# Editing a minibinder against a DUF3237 protein

An arginine stands out among the strands and loops of this site on the DUF3237 domain-containing protein from Oscillospiraceae, and a 64-residue minibinder lays its second helix alongside it. All structures and binding outcomes here come from computer prediction, not measurement.

Target: MTELIVTINVTTYDAYMFDSENSRVVMIPFSGVAEGNYFAGKTIADGIDTQITAGGSFTLSARYMLEGTDRSGEKCRLFIENNGTSLDNCVPKIYTDSKELAFLESARLTADVECVANGVVVRIYMHS

Starting binder: MERNIIVEYEGKTYDAEEFLKLLKREMSPSDARYQVLYNLVWLGLRFGGEFEIPKLDVRIYEAE

Edited residues belong to the binder. Each mutant is compared with the parent sequence, the best design so far, and only favorable mutants are carried forward.

## Pro29Leu + Leu43Tyr

Loop residue Pro29 grazes target Ala15, while helical Leu43 packs against target Thr53, Gly56 and Ser57. What happens when both grow?

Prediction: The pair is computed to be unfavorable. No reliable pose emerges. Tyrosine may crowd the target backbone, but either edit could be responsible.

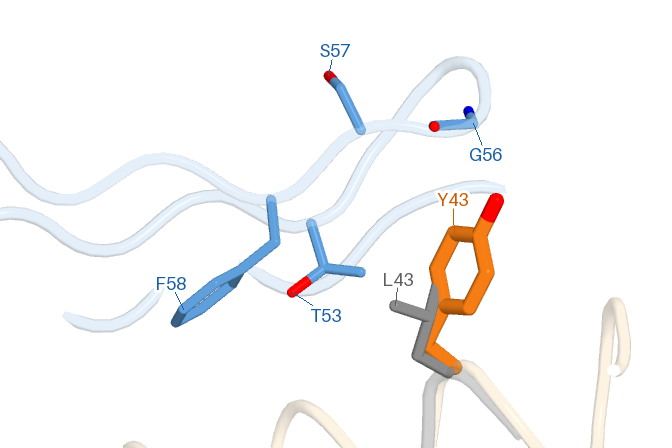
Leu43Tyr beside target Thr53, Gly56, Ser57 and Phe58, with the old side chain gray, the new one orange and the target blue. In every panel, a dashed line is a polar contact in that particular model; only those that persist from model to model count as bonds in the text.

## Asp15Thr

Asp15, on the binder's second strand, makes no lasting target contact. Does its charge matter?

Prediction: Removing it is computed to be neutral. Threonine also stays clear of the target, which probably explains the indifference.

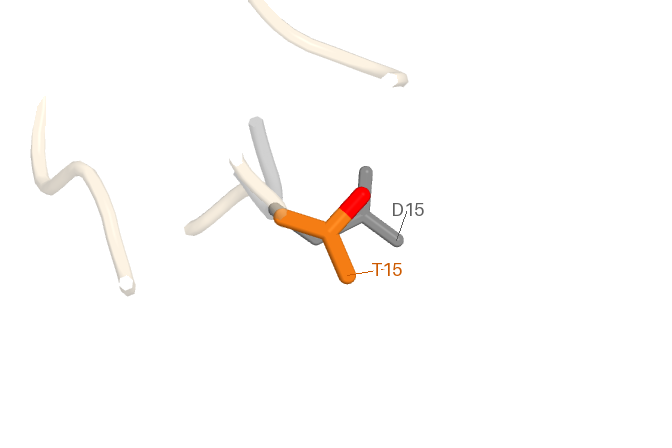
Asp15Thr, with no target residue close enough to draw.

## Val36Ser + Ile53Phe

Helical Val36 packs against target Phe58 and Leu87; Ile53, on the third strand, brushes target Leu87 and Asp88. How do a hydroxyl and a ring fare here?

Prediction: This mutant is computed to be unfavorable, and its placement is uncertain. Serine may be too small and polar for the hydrophobic patch, though phenylalanine could also interfere.

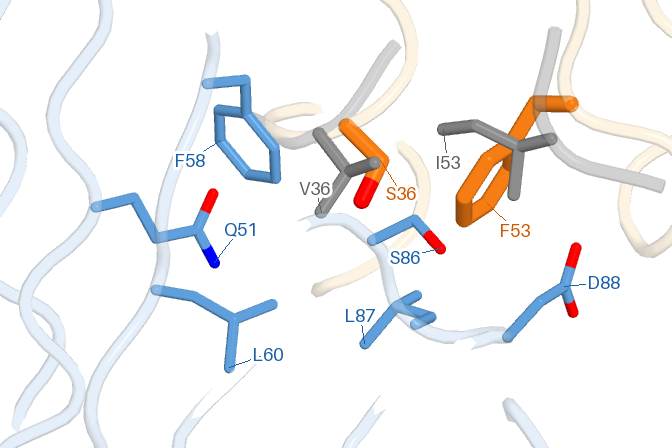
Val36Ser + Ile53Phe near target Phe58, Ser86, Leu87 and Asp88.

## Asp31Ser

Loop residue Asp31 lightly touches target Val116 and Asn118. What does a smaller, uncharged residue do?

Prediction: The computed effect is neutral. Serine grazes target Thr12, and contacts gained and lost elsewhere may cancel.

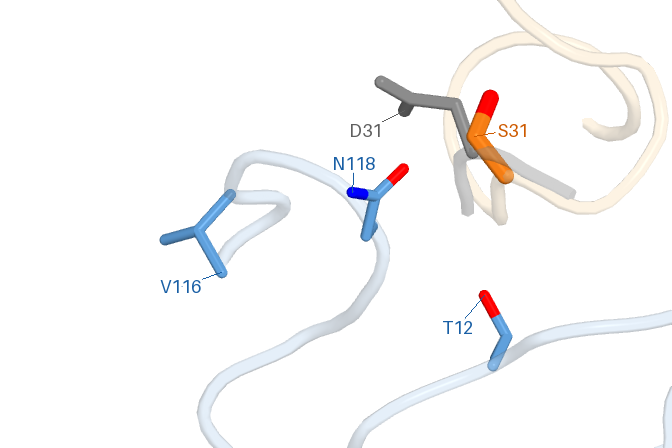
Asp31Ser near target Thr12, Val116 and Asn118.

## Asn39Ser

Helical Asn39 hydrogen-bonds to target Arg24 and Gln51 and packs against target Phe58. What follows from shortening it?

Prediction: The edit is computed to be favorable and enters the parent sequence. Serine gives up Gln51 but keeps Arg24 and Phe58, and binder Leu40 now reaches Phe58 too. The smaller residue may let the helix settle closer.

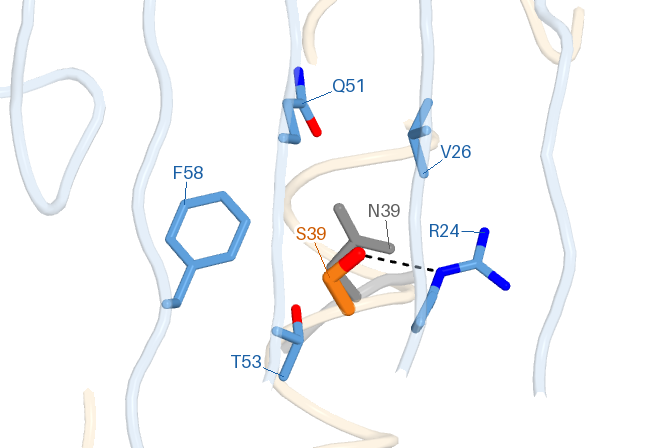
Asn39Ser among target Arg24, Gln51 and Phe58.

## Ile53Val

Ile53 now skims target Ser86 and Asp88. Does one carbon fewer matter?

Prediction: The trim is computed to be neutral. Valine keeps those light contacts. Binder Lys55 and Leu56 gain packing on target Leu87, perhaps offsetting polar contacts that Lys55 loses.

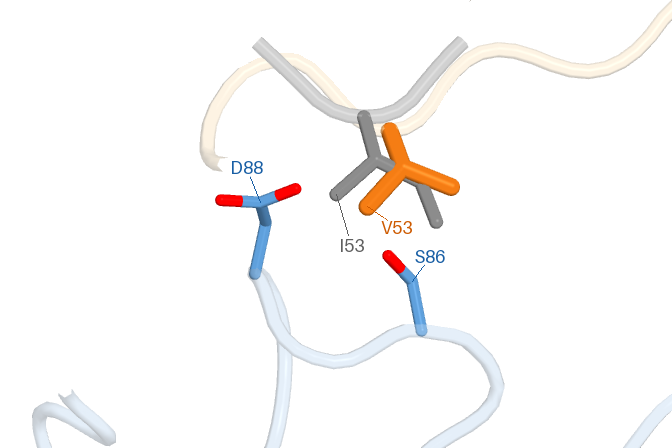
Ile53Val beside target Ser86 and Asp88.

## Arg46Lys

In the parent sequence, helical Arg46 only grazes target Glu21. How does another positive residue compare?

Prediction: Lysine is computed to make little difference. It is equally marginal to the interface, so little seems to be at stake.

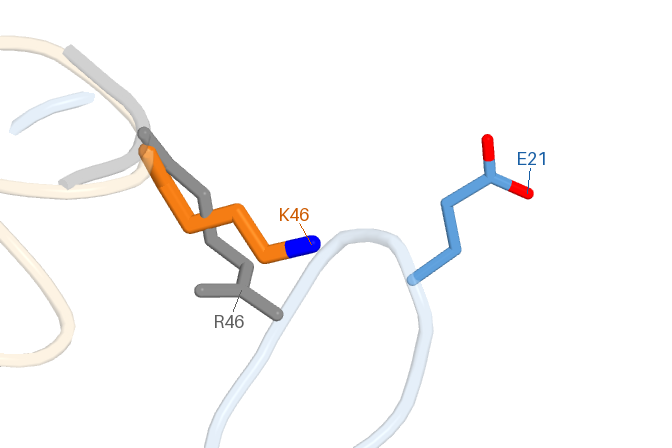
Arg46Lys near target Glu21.

## Ser30Gln + Phe47Leu

Loop residue Ser30 makes a backbone hydrogen bond to target Thr12 and packs along Thr12, Tyr13 and Asp14. Helical Phe47 covers target Gly55 and Gly56. What if one lengthens and the other loses its ring?

Prediction: Together they are computed to be unfavorable. Gln30 keeps serine's contacts, but Leu47 hardly reaches Gly56, and binder Leu43 loses target Ser57. Reduced coverage of the glycine loop is the likelier cause.

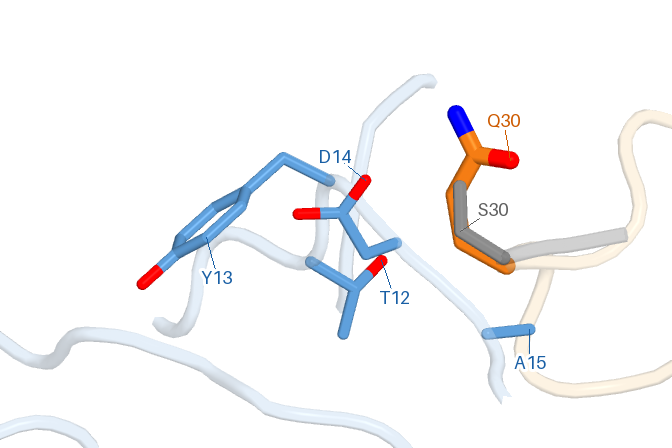
Ser30Gln beside target Thr12, Tyr13, Asp14 and Ala15.

## Pro54Lys

Loop residue Pro54 just touches target Asp88. What does lysine change?

Prediction: Lysine is computed to be favorable and is kept. Both Lys54 and binder Lys55 gain backbone hydrogen bonds to Asp88, although Lys55 loses its salt bridge there. Proline lacks an amide hydrogen and restricts the chain, so the benefit may lie in the backbone.

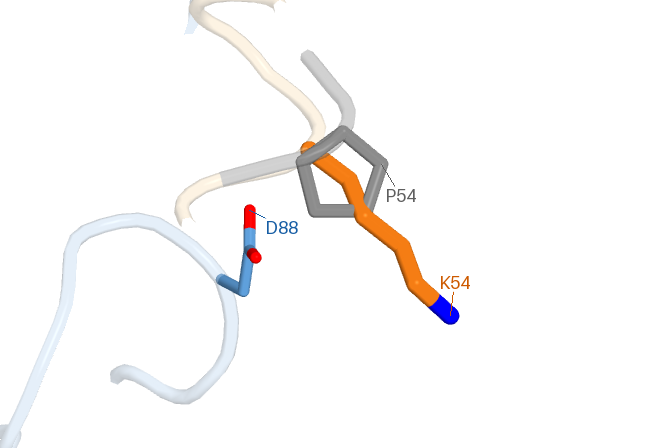
Pro54Lys beside target Asp88.

## Arg33Phe + Val36Glu

Helical Arg33 rests on target Cys115, and Val36 on target Phe58 and Leu87. What comes of removing one charge and adding another?

Prediction: The result is computed to be strongly unfavorable, with no dependable pose. Burying glutamate against hydrophobic residues is probably costly, although Phe33 may contribute.

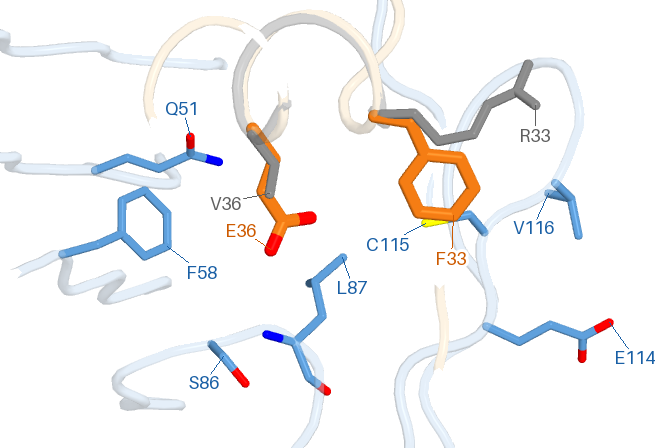
Arg33Phe + Val36Glu, laid onto the earlier design's pose, near target Phe58, Leu87 and Cys115.

## Pro29Leu + Ile53Tyr

Pro29 brushes target Ala15, and Ile53 brushes target Leu87 and Asp88. How do larger residues fare at these edges?

Prediction: They are computed to be strongly unfavorable. Leu29 still grazes Ala15. Tyr53 hydrogen-bonds to the backbone of target Thr85 and packs on Ser86, while binder Lys55 loses target Leu87. The ring may displace the binder's loop, or losing proline may loosen the approach to the helix.

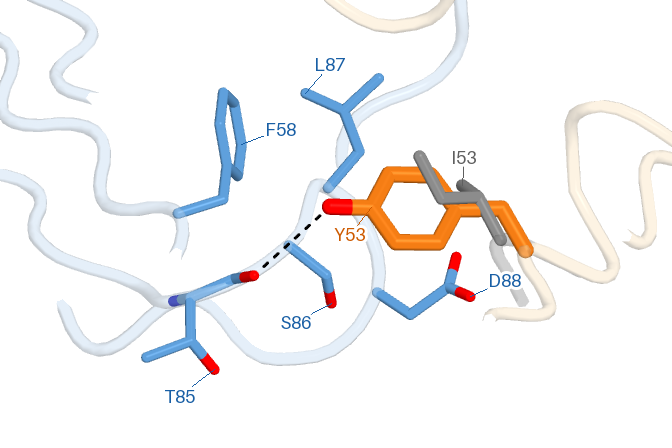
Ile53Tyr near target Thr85, Ser86, Leu87 and Asp88.

## Ala32Thr + Leu56Thr

Helical Ala32 scarcely reaches target Cys115, Gly119 and Val120; loop residue Leu56 packs on target Leu87. What does threonine do at both?

Prediction: The combination is computed to be neutral. Thr32 packs on Val120 while Thr56 draws back from Leu87, possibly an even trade.

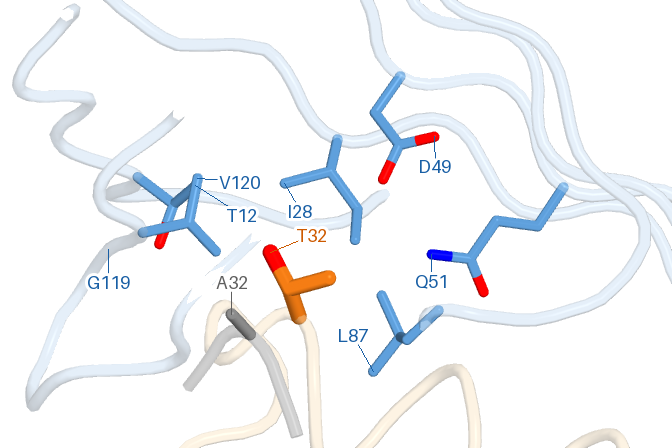
Ala32Thr near target Thr12, Ile28 and Val120.

## Leu56Phe

Leu56 lies against target Leu87. How does an aromatic replacement compare?

Prediction: Phenylalanine is computed to be strongly unfavorable. It keeps Leu87 and adds target Cys115, but binder Lys55 trades its backbone hydrogen bond with target Asp88 for a bond to target Val113. The bulkier ring may shift the loop, so added contact need not mean a better fit.

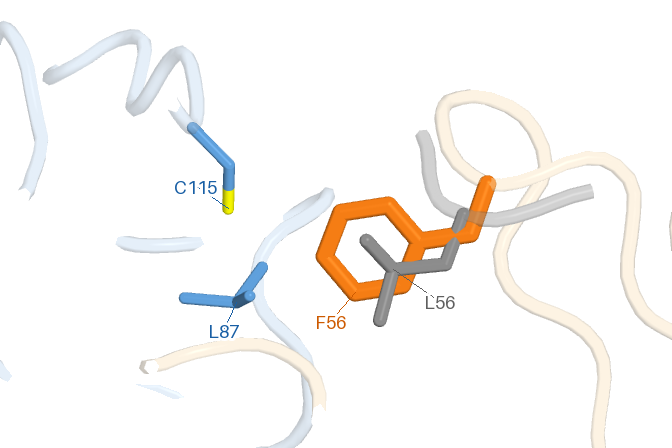
Leu56Phe against target Leu87 and Cys115.

## Ala32Arg + Phe47Tyr

Ala32 sits loosely by target Cys115, Gly119 and Val120, and Phe47 covers target Gly55 and Gly56. What do more polar residues bring?

Prediction: This pairing is computed to be strongly unfavorable. Arg32 forms a salt bridge with target Asp49 and packs on target Leu87, but Tyr47 loses Gly55 and binder Ser30 loses target Tyr13. The salt bridge may not repay the burial of a long, charged side chain, though the edits cannot be separated.

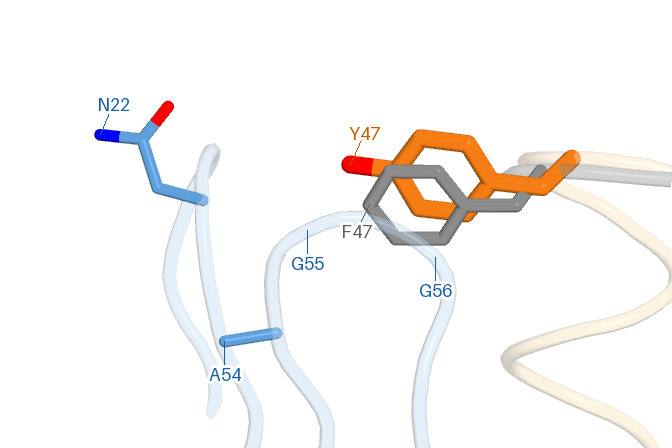
Phe47Tyr near target Asn22, Ala54, Gly55 and Gly56.

## Ser30Thr + Ser39Asn

Ser30 bonds through its backbone to target Thr12 and packs on Tyr13 and Asp14. Ser39 bonds to target Arg24 and packs on Phe58. What happens when asparagine returns alongside a threonine?

Prediction: The computed outcome is neutral. Thr30 keeps the same contacts, and Asn39 regains target Gln51. Serine's earlier advantage may therefore depend on context, or Thr30 may compensate.

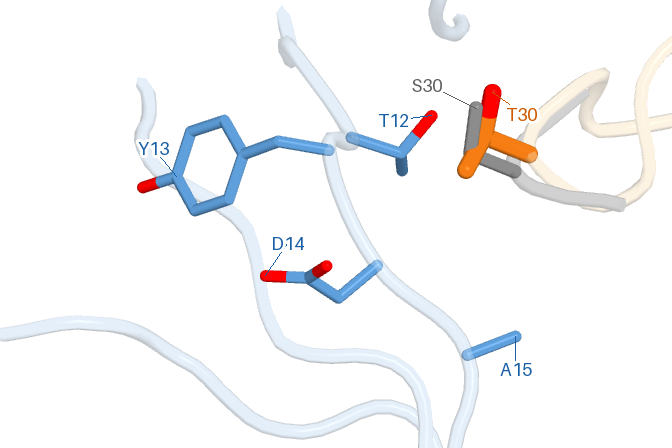
Ser30Thr beside target Thr12, Tyr13, Asp14 and Ala15.

## Ala32Ile + Phe47Trp

Ala32 still only skims target Cys115, Gly119 and Val120, while Phe47 lies over target Gly55 and Gly56. How do larger hydrophobic residues fare?

Prediction: The pair is computed to be favorable, and both edits join the parent sequence. Ile32 packs on target Thr12 and Val120, and Trp47 keeps both glycines covered. Isoleucine plausibly fills spare room while the broad ring suits exposed backbone, but neither can be credited alone.

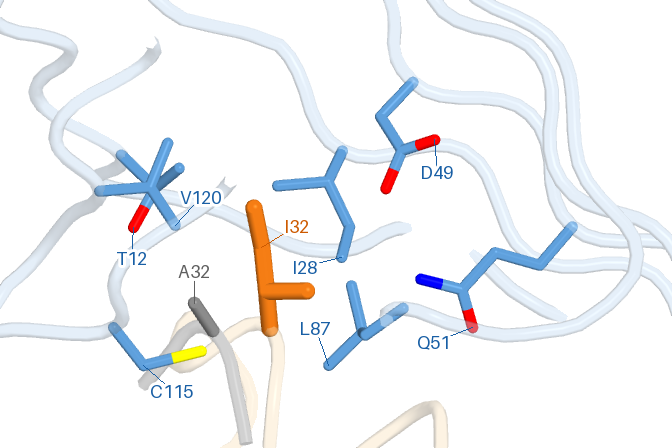
Ala32Ile among target Thr12, Ile28, Leu87 and Val120.

## Leu43Val + Glu52Leu

Leu43 packs on target Thr53, Gly56 and Ser57; Glu52, on the third strand, grazes target Ser86 and Asp88. What follows from shortening one and neutralizing the other?

Prediction: These edits are computed to be unfavorable. Val43 loses Ser57, while Leu52 remains peripheral. Valine's shorter reach and weaker helix preference are plausible causes, though Leu52 may share responsibility.

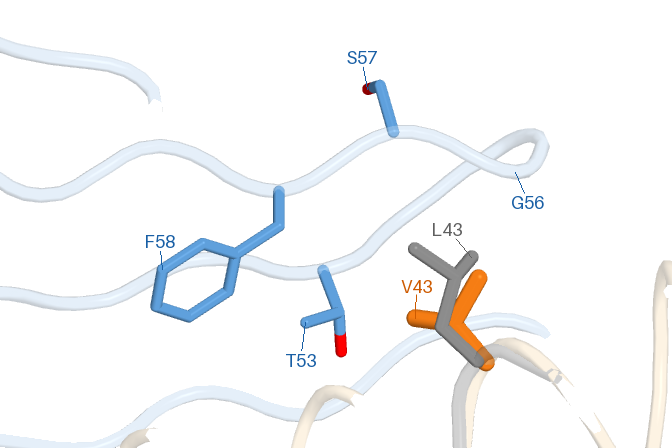
Leu43Val beside target Thr53, Gly56, Ser57 and Phe58.

## Asp31Ser + Ile53Val

Asp31 now has no persistent target contact, and Ile53 skims target Ser86, Leu87 and Asp88. Each edit was neutral in an earlier parent sequence, so what do they do together?

Prediction: Combined, they are computed to be favorable and are retained. Ser31 brushes target Thr12, Ile28 and Ala117, Val53 keeps its light contacts, and binder Leu56 gains target Cys115. These small shifts do not clearly explain the gain.

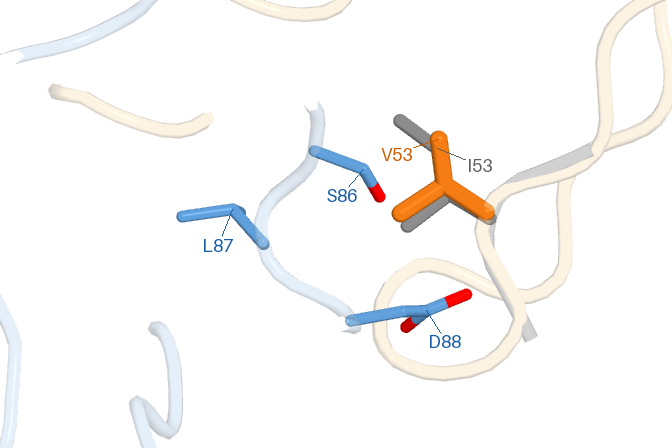
Ile53Val beside target Ser86, Leu87 and Asp88.

## Arg33Lys + Lys54Leu

Arg33 packs on target Cys115, and Lys54 bonds through its backbone to target Asp88. Do these particular side chains matter?

Prediction: The swap is computed to be neutral. Lys33 keeps Cys115, and Leu54 keeps the hydrogen bond while packing on Asp88. This supports the inference that position 54 works through its backbone more than its charge.

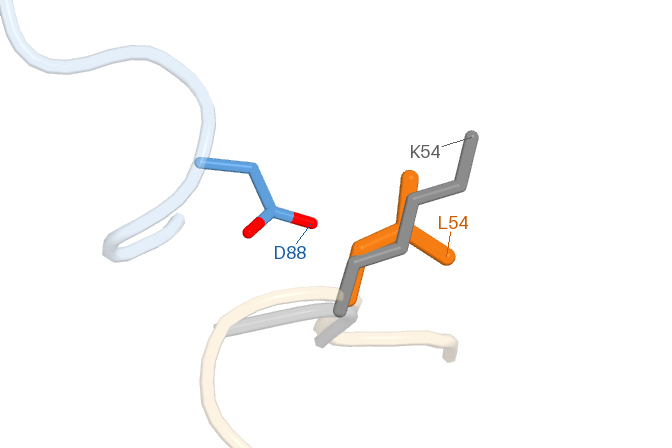
Lys54Leu beside target Asp88.

## What this target wants

The best design carries Asp31Ser + Ala32Ile + Asn39Ser + Phe47Trp + Ile53Val + Pro54Lys. It is computed to be far more favorable than the start, with a confidently predicted interface.

Final binder: MERNIIVEYEGKTYDAEEFLKLLKREMSPSSIRYQVLYSLVWLGLRWGGEFEVKKLDVRIYEAE

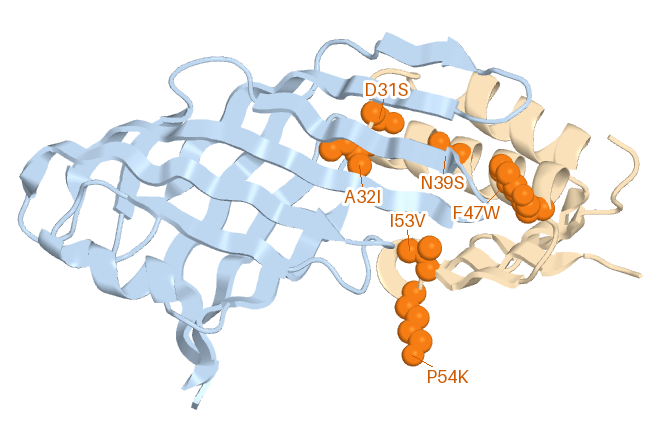
The final complex, with the target pale blue, the binder pale orange and side chains that differ from the start as orange spheres.

The predictions favor a largely hydrophobic helix face: Ile32 against target Thr12 and Val120, Val36 and Leu40 against target Phe58, Leu43 against target Thr53 and Ser57, and Trp47 over the target's glycine loop. Target Arg24 takes hydrogen bonds from binder Gln35 and Ser39 and packing from binder Tyr38 and Trp42.

On the flanks, the predictions favor small residues at binder positions 31 and 53, and backbone hydrogen bonds from position 30 to target Thr12 and from positions 54 and 55 to target Asp88. Binder Lys55 adds a salt bridge with target Asp112, and Leu56 fits against target Leu87 and Cys115.

The clearest things to avoid in the binder are proline at 54 and phenylalanine at 56. With less certainty, because the edits came in pairs, the predictions also disfavor leucine at 29, arginine at 32, polar residues at 36, tyrosine or valine at 43, leucine or tyrosine at 47, and aromatic rings at 53.